Mutations in a nanobody designed against a putative HicB family nuclease

A single target tyrosine, with three binder side chains gathered around it, stood out in the starting complex. It lay on a strand of the putative RNase H-like HicB family nuclease from Acidobacteriaceae, and the binder was a nanobody of 125 residues. All structures and binding changes described here were computational predictions, not experimental observations.

Target sequence: MTKTFLVVYAKVPGKNFAGQAPDVPGCVSAGDTLEEMRVMMREGLESHFQVMTEYGERLPEPATTSVDFKDDDFEDVEYFVVEHLQVEMPVQHHKGEAISA

Starting nanobody: QVQLVESGGGVVQTGDSLMLSCTVSGHSLSSYDSGWFRQTPRKQREFVAAITSDGSLMIYGNSVKGRFTVSRDNAKNMVYLRMNSLKPEDTAVYFCAVEDANPYVPVGEEEYEYWGQGTQVTVSS

This is the structural model for those sequences.
Amino acid sequence: MTKTFLVVYAKVPGKNFAGQAPDVPGCVSAGDTLEEMRVMMREGLESHFQVMTEYGERLPEPATTSVDFKDDDFEDVEYFVVEHLQVEMPVQHHKGEAISA
Amino acid sequence: QVQLVESGGGVVQTGDSLMLSCTVSGHSLSSYDSGWFRQTPRKQREFVAAITSDGSLMIYGNSVKGRFTVSRDNAKNMVYLRMNSLKPEDTAVYFCAVEDANPYVPVGEEEYEYWGQGTQVTVSS
Repeated sequence: MTKTFLVVYAKVPGKNFAGQAPDVPGCVSAGDTLEEMRVMMREGLESHFQVMTEYGERLPEPATTSVDFKDDDFEDVEYFVVEHLQVEMPVQHHKGEAISA
Repeated sequence: QVQLVESGGGVVQTGDSLMLSCTVSGHSLSSYDSGWFRQTPRKQREFVAAITSDGSLMIYGNSVKGRFTVSRDNAKNMVYLRMNSLKPEDTAVYFCAVEDANPYVPVGEEEYEYWGQGTQVTVSS
């Protein structure tokens, strides 16, 4: 099952891309090219959600549909790339199962 | 021959909104990444916004973030730039441009092969 999250990739002068998703605080990724940034962001989100599930945390829901730059700390950015990224969500974890990975 | 014609420019006041259109003819827009650039008499062309051929990515320059929205309608061969919260600093000639779709982020003016003649936007204080 997939959900679509809005992601923002900021290009900082002299550096690569820095990626984040407004609805998933604390999940950040970096990439050298746009293609790498997309891969790293998807894998970062999927890994982040897997860890959240393993620790019994509620998964965030996509709610942001447009970027609110007023709340973001995007100083010294050359440009921003905005996309809606499909992410594979963890499948359910049954209560009372003996072992988690 | 690919030809681009911008429309929708004009004189508006600070805080107004305006929508620019770019009509592409001579080839299907679906093959191209599309971009908007702007120029004042004393400065080089500045990147404003771009959108990839399938519309999957939108790119915005720092000076227009949160105020401008780029979009496209491949069926109509049209590219749009919605400009909100206009400031006197946005006064410029706005150009539409296209280039064969490629994996690079299309922010450099030298990457674009076909250009329109531009449309003037003037924002009064």

Residues were numbered sequentially along each chain, not by an antibody scheme. Binder Met58 and Tyr60 paired their backbones with target Val82 and Phe80, while binder Ile59 in CDR2 and Val105 and Val107 in CDR3 met the tyrosine, Tyr79. From the framework, Asn62 hydrogen-bonded to the backbone of target Val77, and Lys65 rested against target Phe69 and Phe80. Each trial was made on, and compared with, the best design so far, called the working design.

Trial 1 introduced L57R in CDR2, where the leucine had touched target Leu34, Val81 and Glu83. Predicted affinity fell. No reliable pose emerged, but the long, charged arginine may have fitted poorly in this partly nonpolar spot, despite the nearby glutamate.

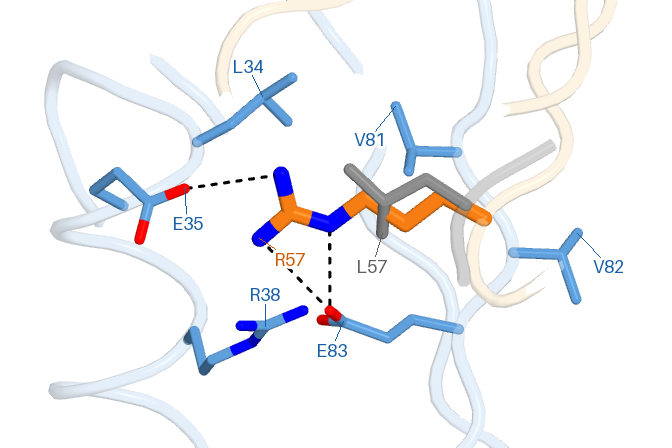
L57R beside target Leu34, Arg38, Val81 and Glu83, with the old side chain gray, the new one orange and target residues blue. Each close-up shows one of several predicted models, with close polar atoms joined by dashes; the description keeps to bonds found in a majority of the models.

In trial 2, I59R replaced the CDR2 isoleucine that lay against target Tyr79 and Val81. The variant was far inferior by the score and could not be placed with confidence. Bringing a charge onto this hydrophobic patch was probably costly.

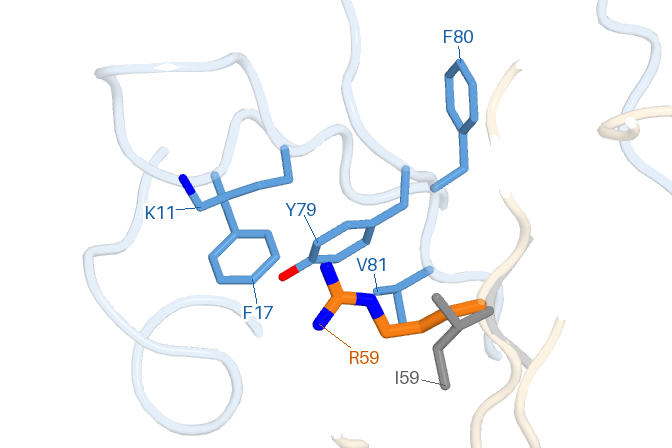
I59R, laid onto the earlier pose, with target Lys11, Phe17, Tyr79 and Val81.

Trial 3, I59Q, put a neutral amide at the same contact with target Tyr79 and Val81. Predicted affinity fell sharply, again without a dependable pose. Since an uncharged polar residue also fared badly, the loss of isoleucine's nonpolar packing seemed the likelier common cause.

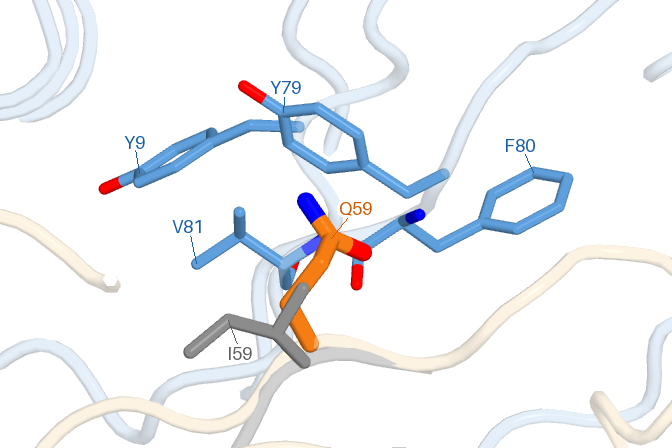
I59Q, overlaid on the earlier pose, near target Tyr9, Tyr79 and Val81.

Trial 4 tested L57I, exchanging the leucine beside target Leu34, Val81 and Glu83 for its isomer. Predicted affinity was essentially unchanged, and leucine stayed. Ile57 touched only Glu83, while binder Lys65 gained a salt bridge with target Asp72. Either the changes offset each other or the leucine's nonpolar contacts had been worth little.

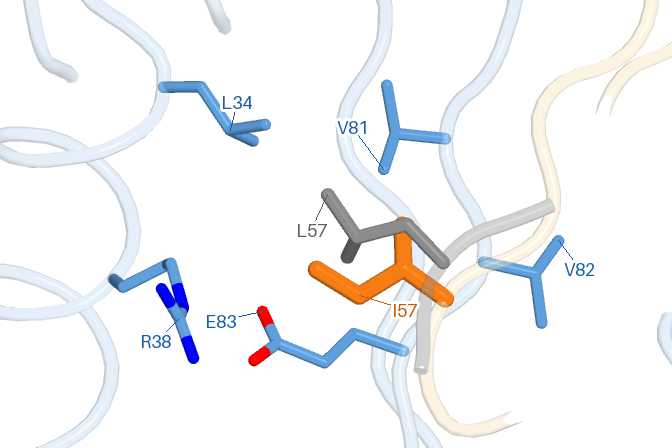
L57I with target Leu34, Arg38, Val81 and Glu83.

Trial 5 moved to CDR3 with V105F, at a valine nestled against target Leu34 and Tyr79. This design was inferior by the score. Its binding geometry was uncertain, though a phenyl ring may have needed more room than the space between those residues offered.

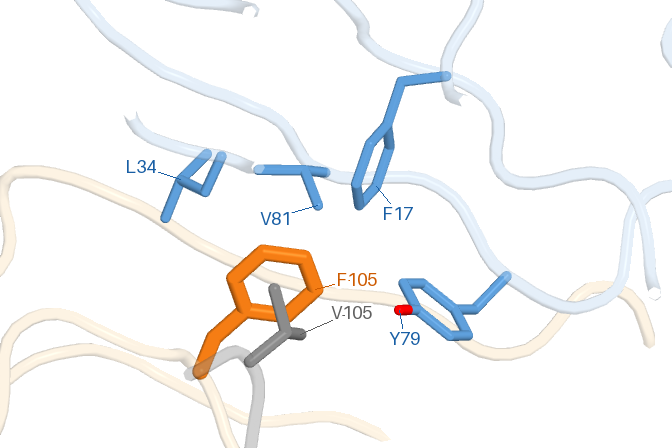
V105F among target Phe17, Leu34, Tyr79 and Val81.

In trial 6, L57Y set an aromatic ring where the binder's leucine met target Leu34, Val81 and Glu83. A large fall in predicted affinity followed, and no trustworthy pose was found. Together with the arginine result, this suggested little tolerance for side chains larger than leucine.

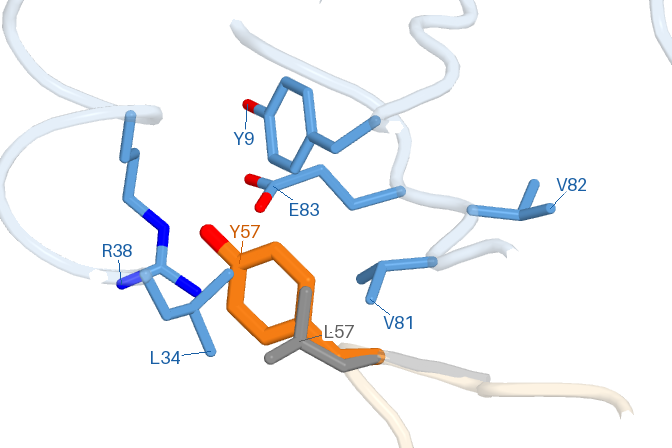
L57Y, superposed on the earlier pose, near target Leu34, Arg38, Val81 and Glu83.

Trial 7, V107H, altered a CDR3 valine that leaned on target Tyr79. The two designs were about level by the score, so valine was retained. Histidine lay against the same tyrosine, apparently supplying equivalent packing and nothing more.

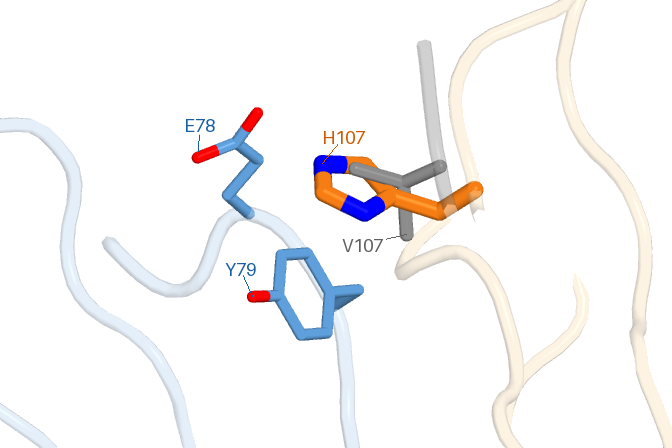
V107H next to target Glu78 and Tyr79.

Trial 8 made S56A in CDR2, where the serine only grazed target Val82 and Glu83. Predicted affinity rose, and the mutation entered the working design. Alanine made the same marginal contacts, so the interface offered no explanation for the gain.

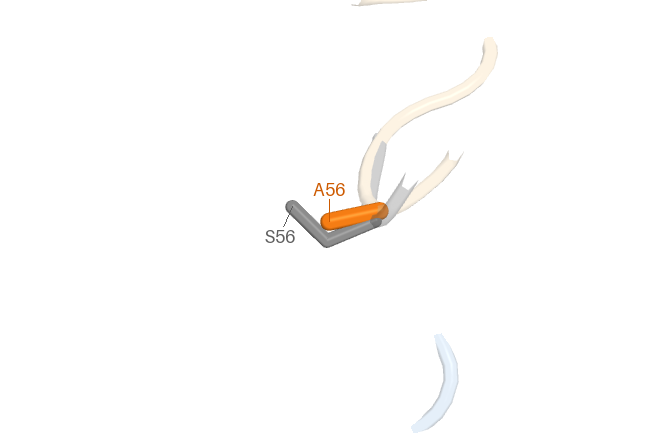
S56A, with no target residue close enough to be drawn.

In trial 9, M58Y changed a CDR2 methionine that both paired its backbone with target Val82 and packed against that valine. The variant proved inferior by the score. Tyrosine preserved the backbone hydrogen bond but lost the packing, perhaps because a rigid ring could not settle where the flexible methionine had.

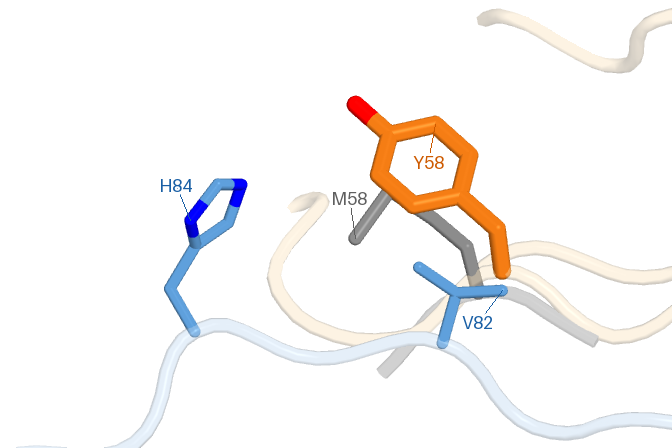
M58Y beside target Val82 and His84.

Trial 10 introduced L57S at the leucine, which in the working design touched target Val81 and Glu83. The result was superior by the score and was carried forward. Ser57 stayed against Glu83 and formed hydrogen bonds with both it and target Arg38. A small hydroxyl, able to donate and accept, probably suited this charged pair better than a hydrocarbon or a bulky polar group.

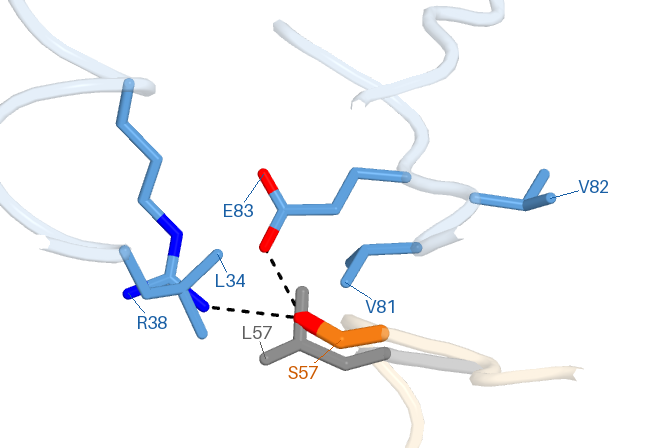
L57S with target Leu34, Arg38, Val81 and Glu83.

Trial 11, S57D, put a carboxylate in place of the hydroxyl that bridged target Arg38 and Glu83. Predicted affinity fell steeply, and serine remained. The variant had no well-defined pose. Aspartate might attract the arginine, but it would be expected to repel the glutamate and could not donate a hydrogen bond to it.

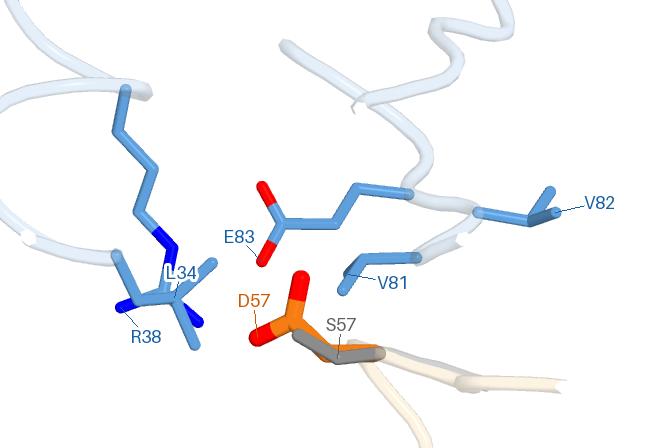
S57D, laid onto the earlier pose, near target Arg38, Val81 and Glu83.

Trial 12 tested Y104E at a CDR3 tyrosine that had no persistent contact with the target. Predicted affinity held about steady, and the mutation was not adopted. The glutamate found no lasting partner either, consistent with a position that contributed little in this design.

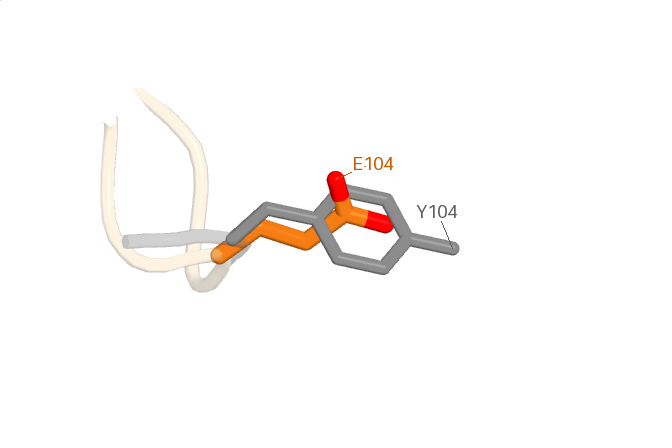
Y104E, with no target residue near enough to be shown.

In trial 13, A56N replaced the CDR2 alanine that brushed target Val82, Glu83 and His84. Predicted affinity rose, making this the working design. Asn56 paired its backbone with that of His84 and made a further hydrogen bond to the same backbone, although binder Ser57 lost its packing against Glu83. Extending the pairing along the target strand was the likely benefit.

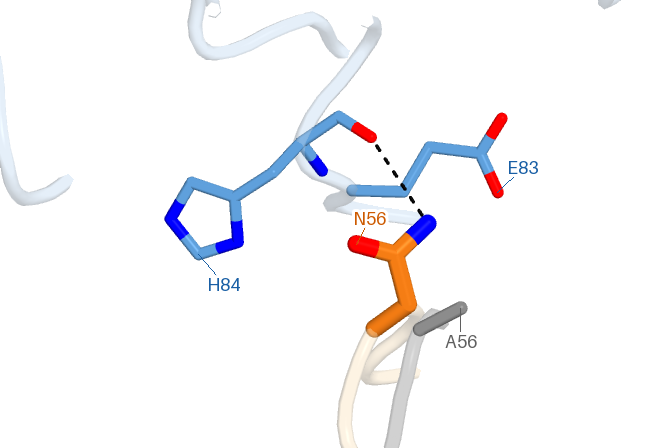
A56N alongside target Glu83 and His84.

Trial 14, M58D, changed the methionine that lay against target Val82 and shared a backbone hydrogen bond with it. By the score the variant was far inferior, and its pose was unresolved. Aspartate is short, charged and a poor strand former, so it may have compromised both packing and pairing.

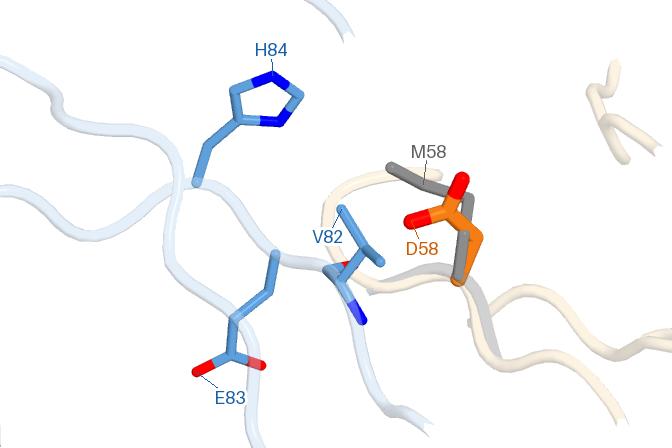
M58D, overlaid on the earlier pose, with target Val82, Glu83 and His84.

Trial 15 made V105I, adding one carbon to the CDR3 valine that contacted target Leu34 and Tyr79. Predicted affinity fell. Ile105 kept Leu34 but lost Tyr79, while binder Tyr104 came to rest against target Glu35. As with phenylalanine, the extra bulk may have been hard to accommodate, here perhaps shifting the loop.

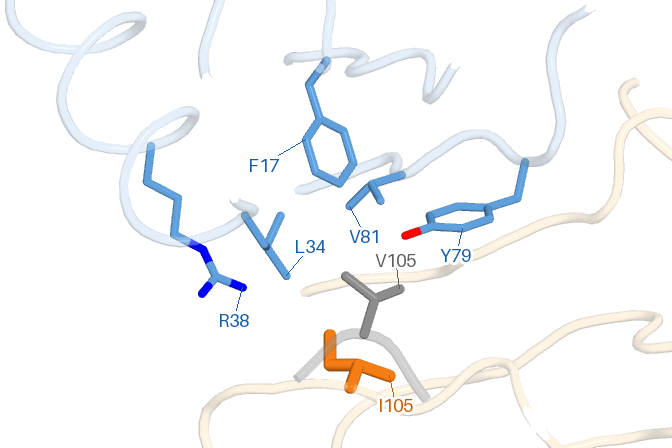
V105I among target Phe17, Leu34, Tyr79 and Val81.

Trial 16 combined M58R, at the methionine paired with and resting on target Val82, with V105M, at the valine touching target Leu34 and Tyr79. The double mutant was far inferior by the score and yielded no credible pose. Earlier replacements at both positions had been unfavorable, so either mutation or both could have been responsible.

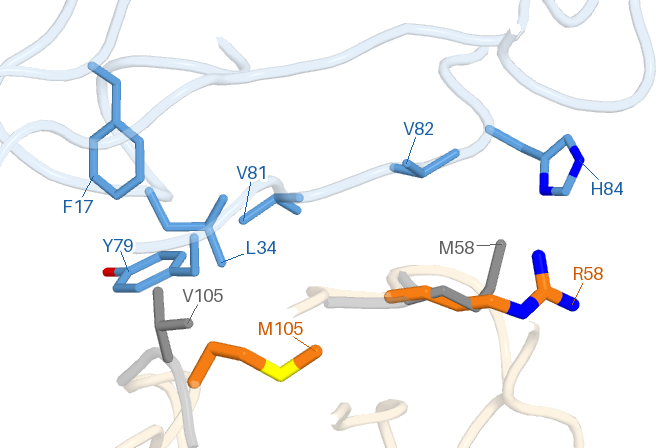
M58R and V105M, superposed on the earlier pose, with target Leu34, Tyr79, Val82 and His84.

Trial 17 paired T52S in CDR2 with Y104E in CDR3; neither original residue had a stable contact with the target. Predicted affinity rose, and both mutations were kept. Ser52 still had no steady partner, but Glu104 now lay against target Thr33 and Leu34 and hydrogen-bonded to Thr33 and to the backbone of Leu34 and Glu35. Binder Pro103 gained packing against target Glu35 and a hydrogen bond from its backbone to target Arg38. Binder Ser57 regained its packing with target Glu83, whereas binder Val105 lost touch with target Tyr79.

The glutamate's arrangement resembled the capping of a helix start, where free backbone amides welcome a carboxylate. Yet Y104E alone had made no clear difference in trial 12, before Asn56 was present, and T52S was never tested alone. Ser52 or Asn56 may have helped CDR3 reach the helix, but the gain could not be assigned to one mutation.

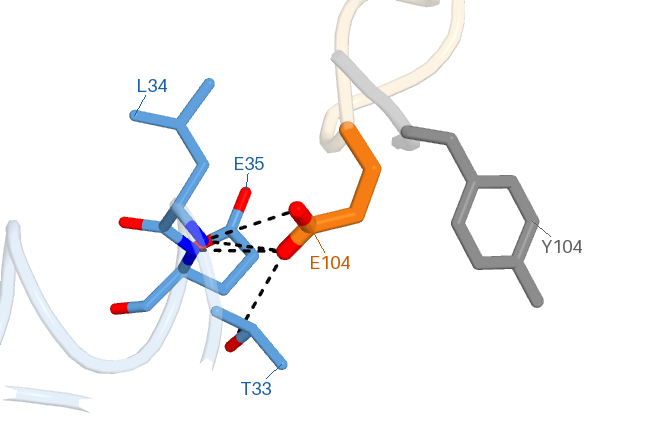
Y104E with target Thr33, Leu34 and Glu35.

The best design overall was that of trial 17, which differed from the start by T52S, S56N, L57S and Y104E. It was far superior to the starting nanobody by the score, and its interface was predicted with confidence.

Final nanobody: QVQLVESGGGVVQTGDSLMLSCTVSGHSLSSYDSGWFRQTPRKQREFVAAISSDGNSMIYGNSVKGRFTVSRDNAKNMVYLRMNSLKPEDTAVYFCAVEDANPEVPVGEEEYEYWGQGTQVTVSS

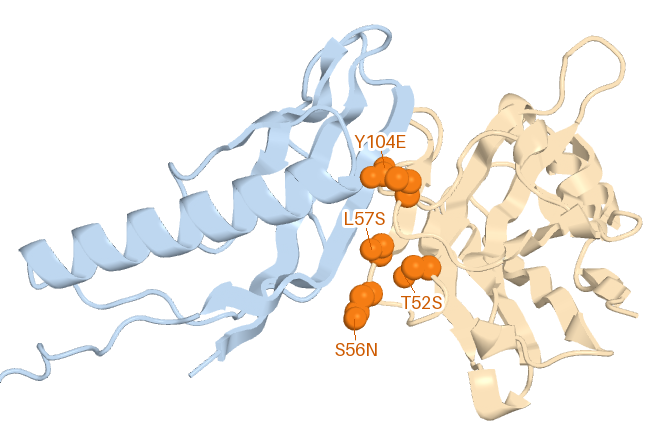
The whole final complex, with the target pale blue, the binder pale orange and the side chains that differ from the start as orange spheres.

Taken together, the predictions favored a binder that ran its backbone along the target strand, with Asn56, Met58, Tyr60 and Asn62 pairing with target His84, Val82, Phe80 and Glu78, respectively. Beside that pairing they favored nonpolar side chains of moderate size: isoleucine at binder position 59 against target Tyr79 and Val81, methionine at 58 against Val82, and valine at 105 against Leu34. Binder position 107 accepted valine or histidine against Tyr79. The framework contacts of Tyr60, Asn62 and Lys65 were present in both the starting and final designs, but those residues were never varied.

At the polar parts of the site, the predictions favored a small, neutral hydroxyl at binder position 57, between target Arg38 and Glu83, and, in the company of Ser52 and Asn56, a glutamate at 104 facing target Thr33 and the adjoining helix. They disfavored bulky or charged residues at binder position 57, polar or charged ones at 59, tyrosine or aspartate at 58, and side chains larger than valine at 105.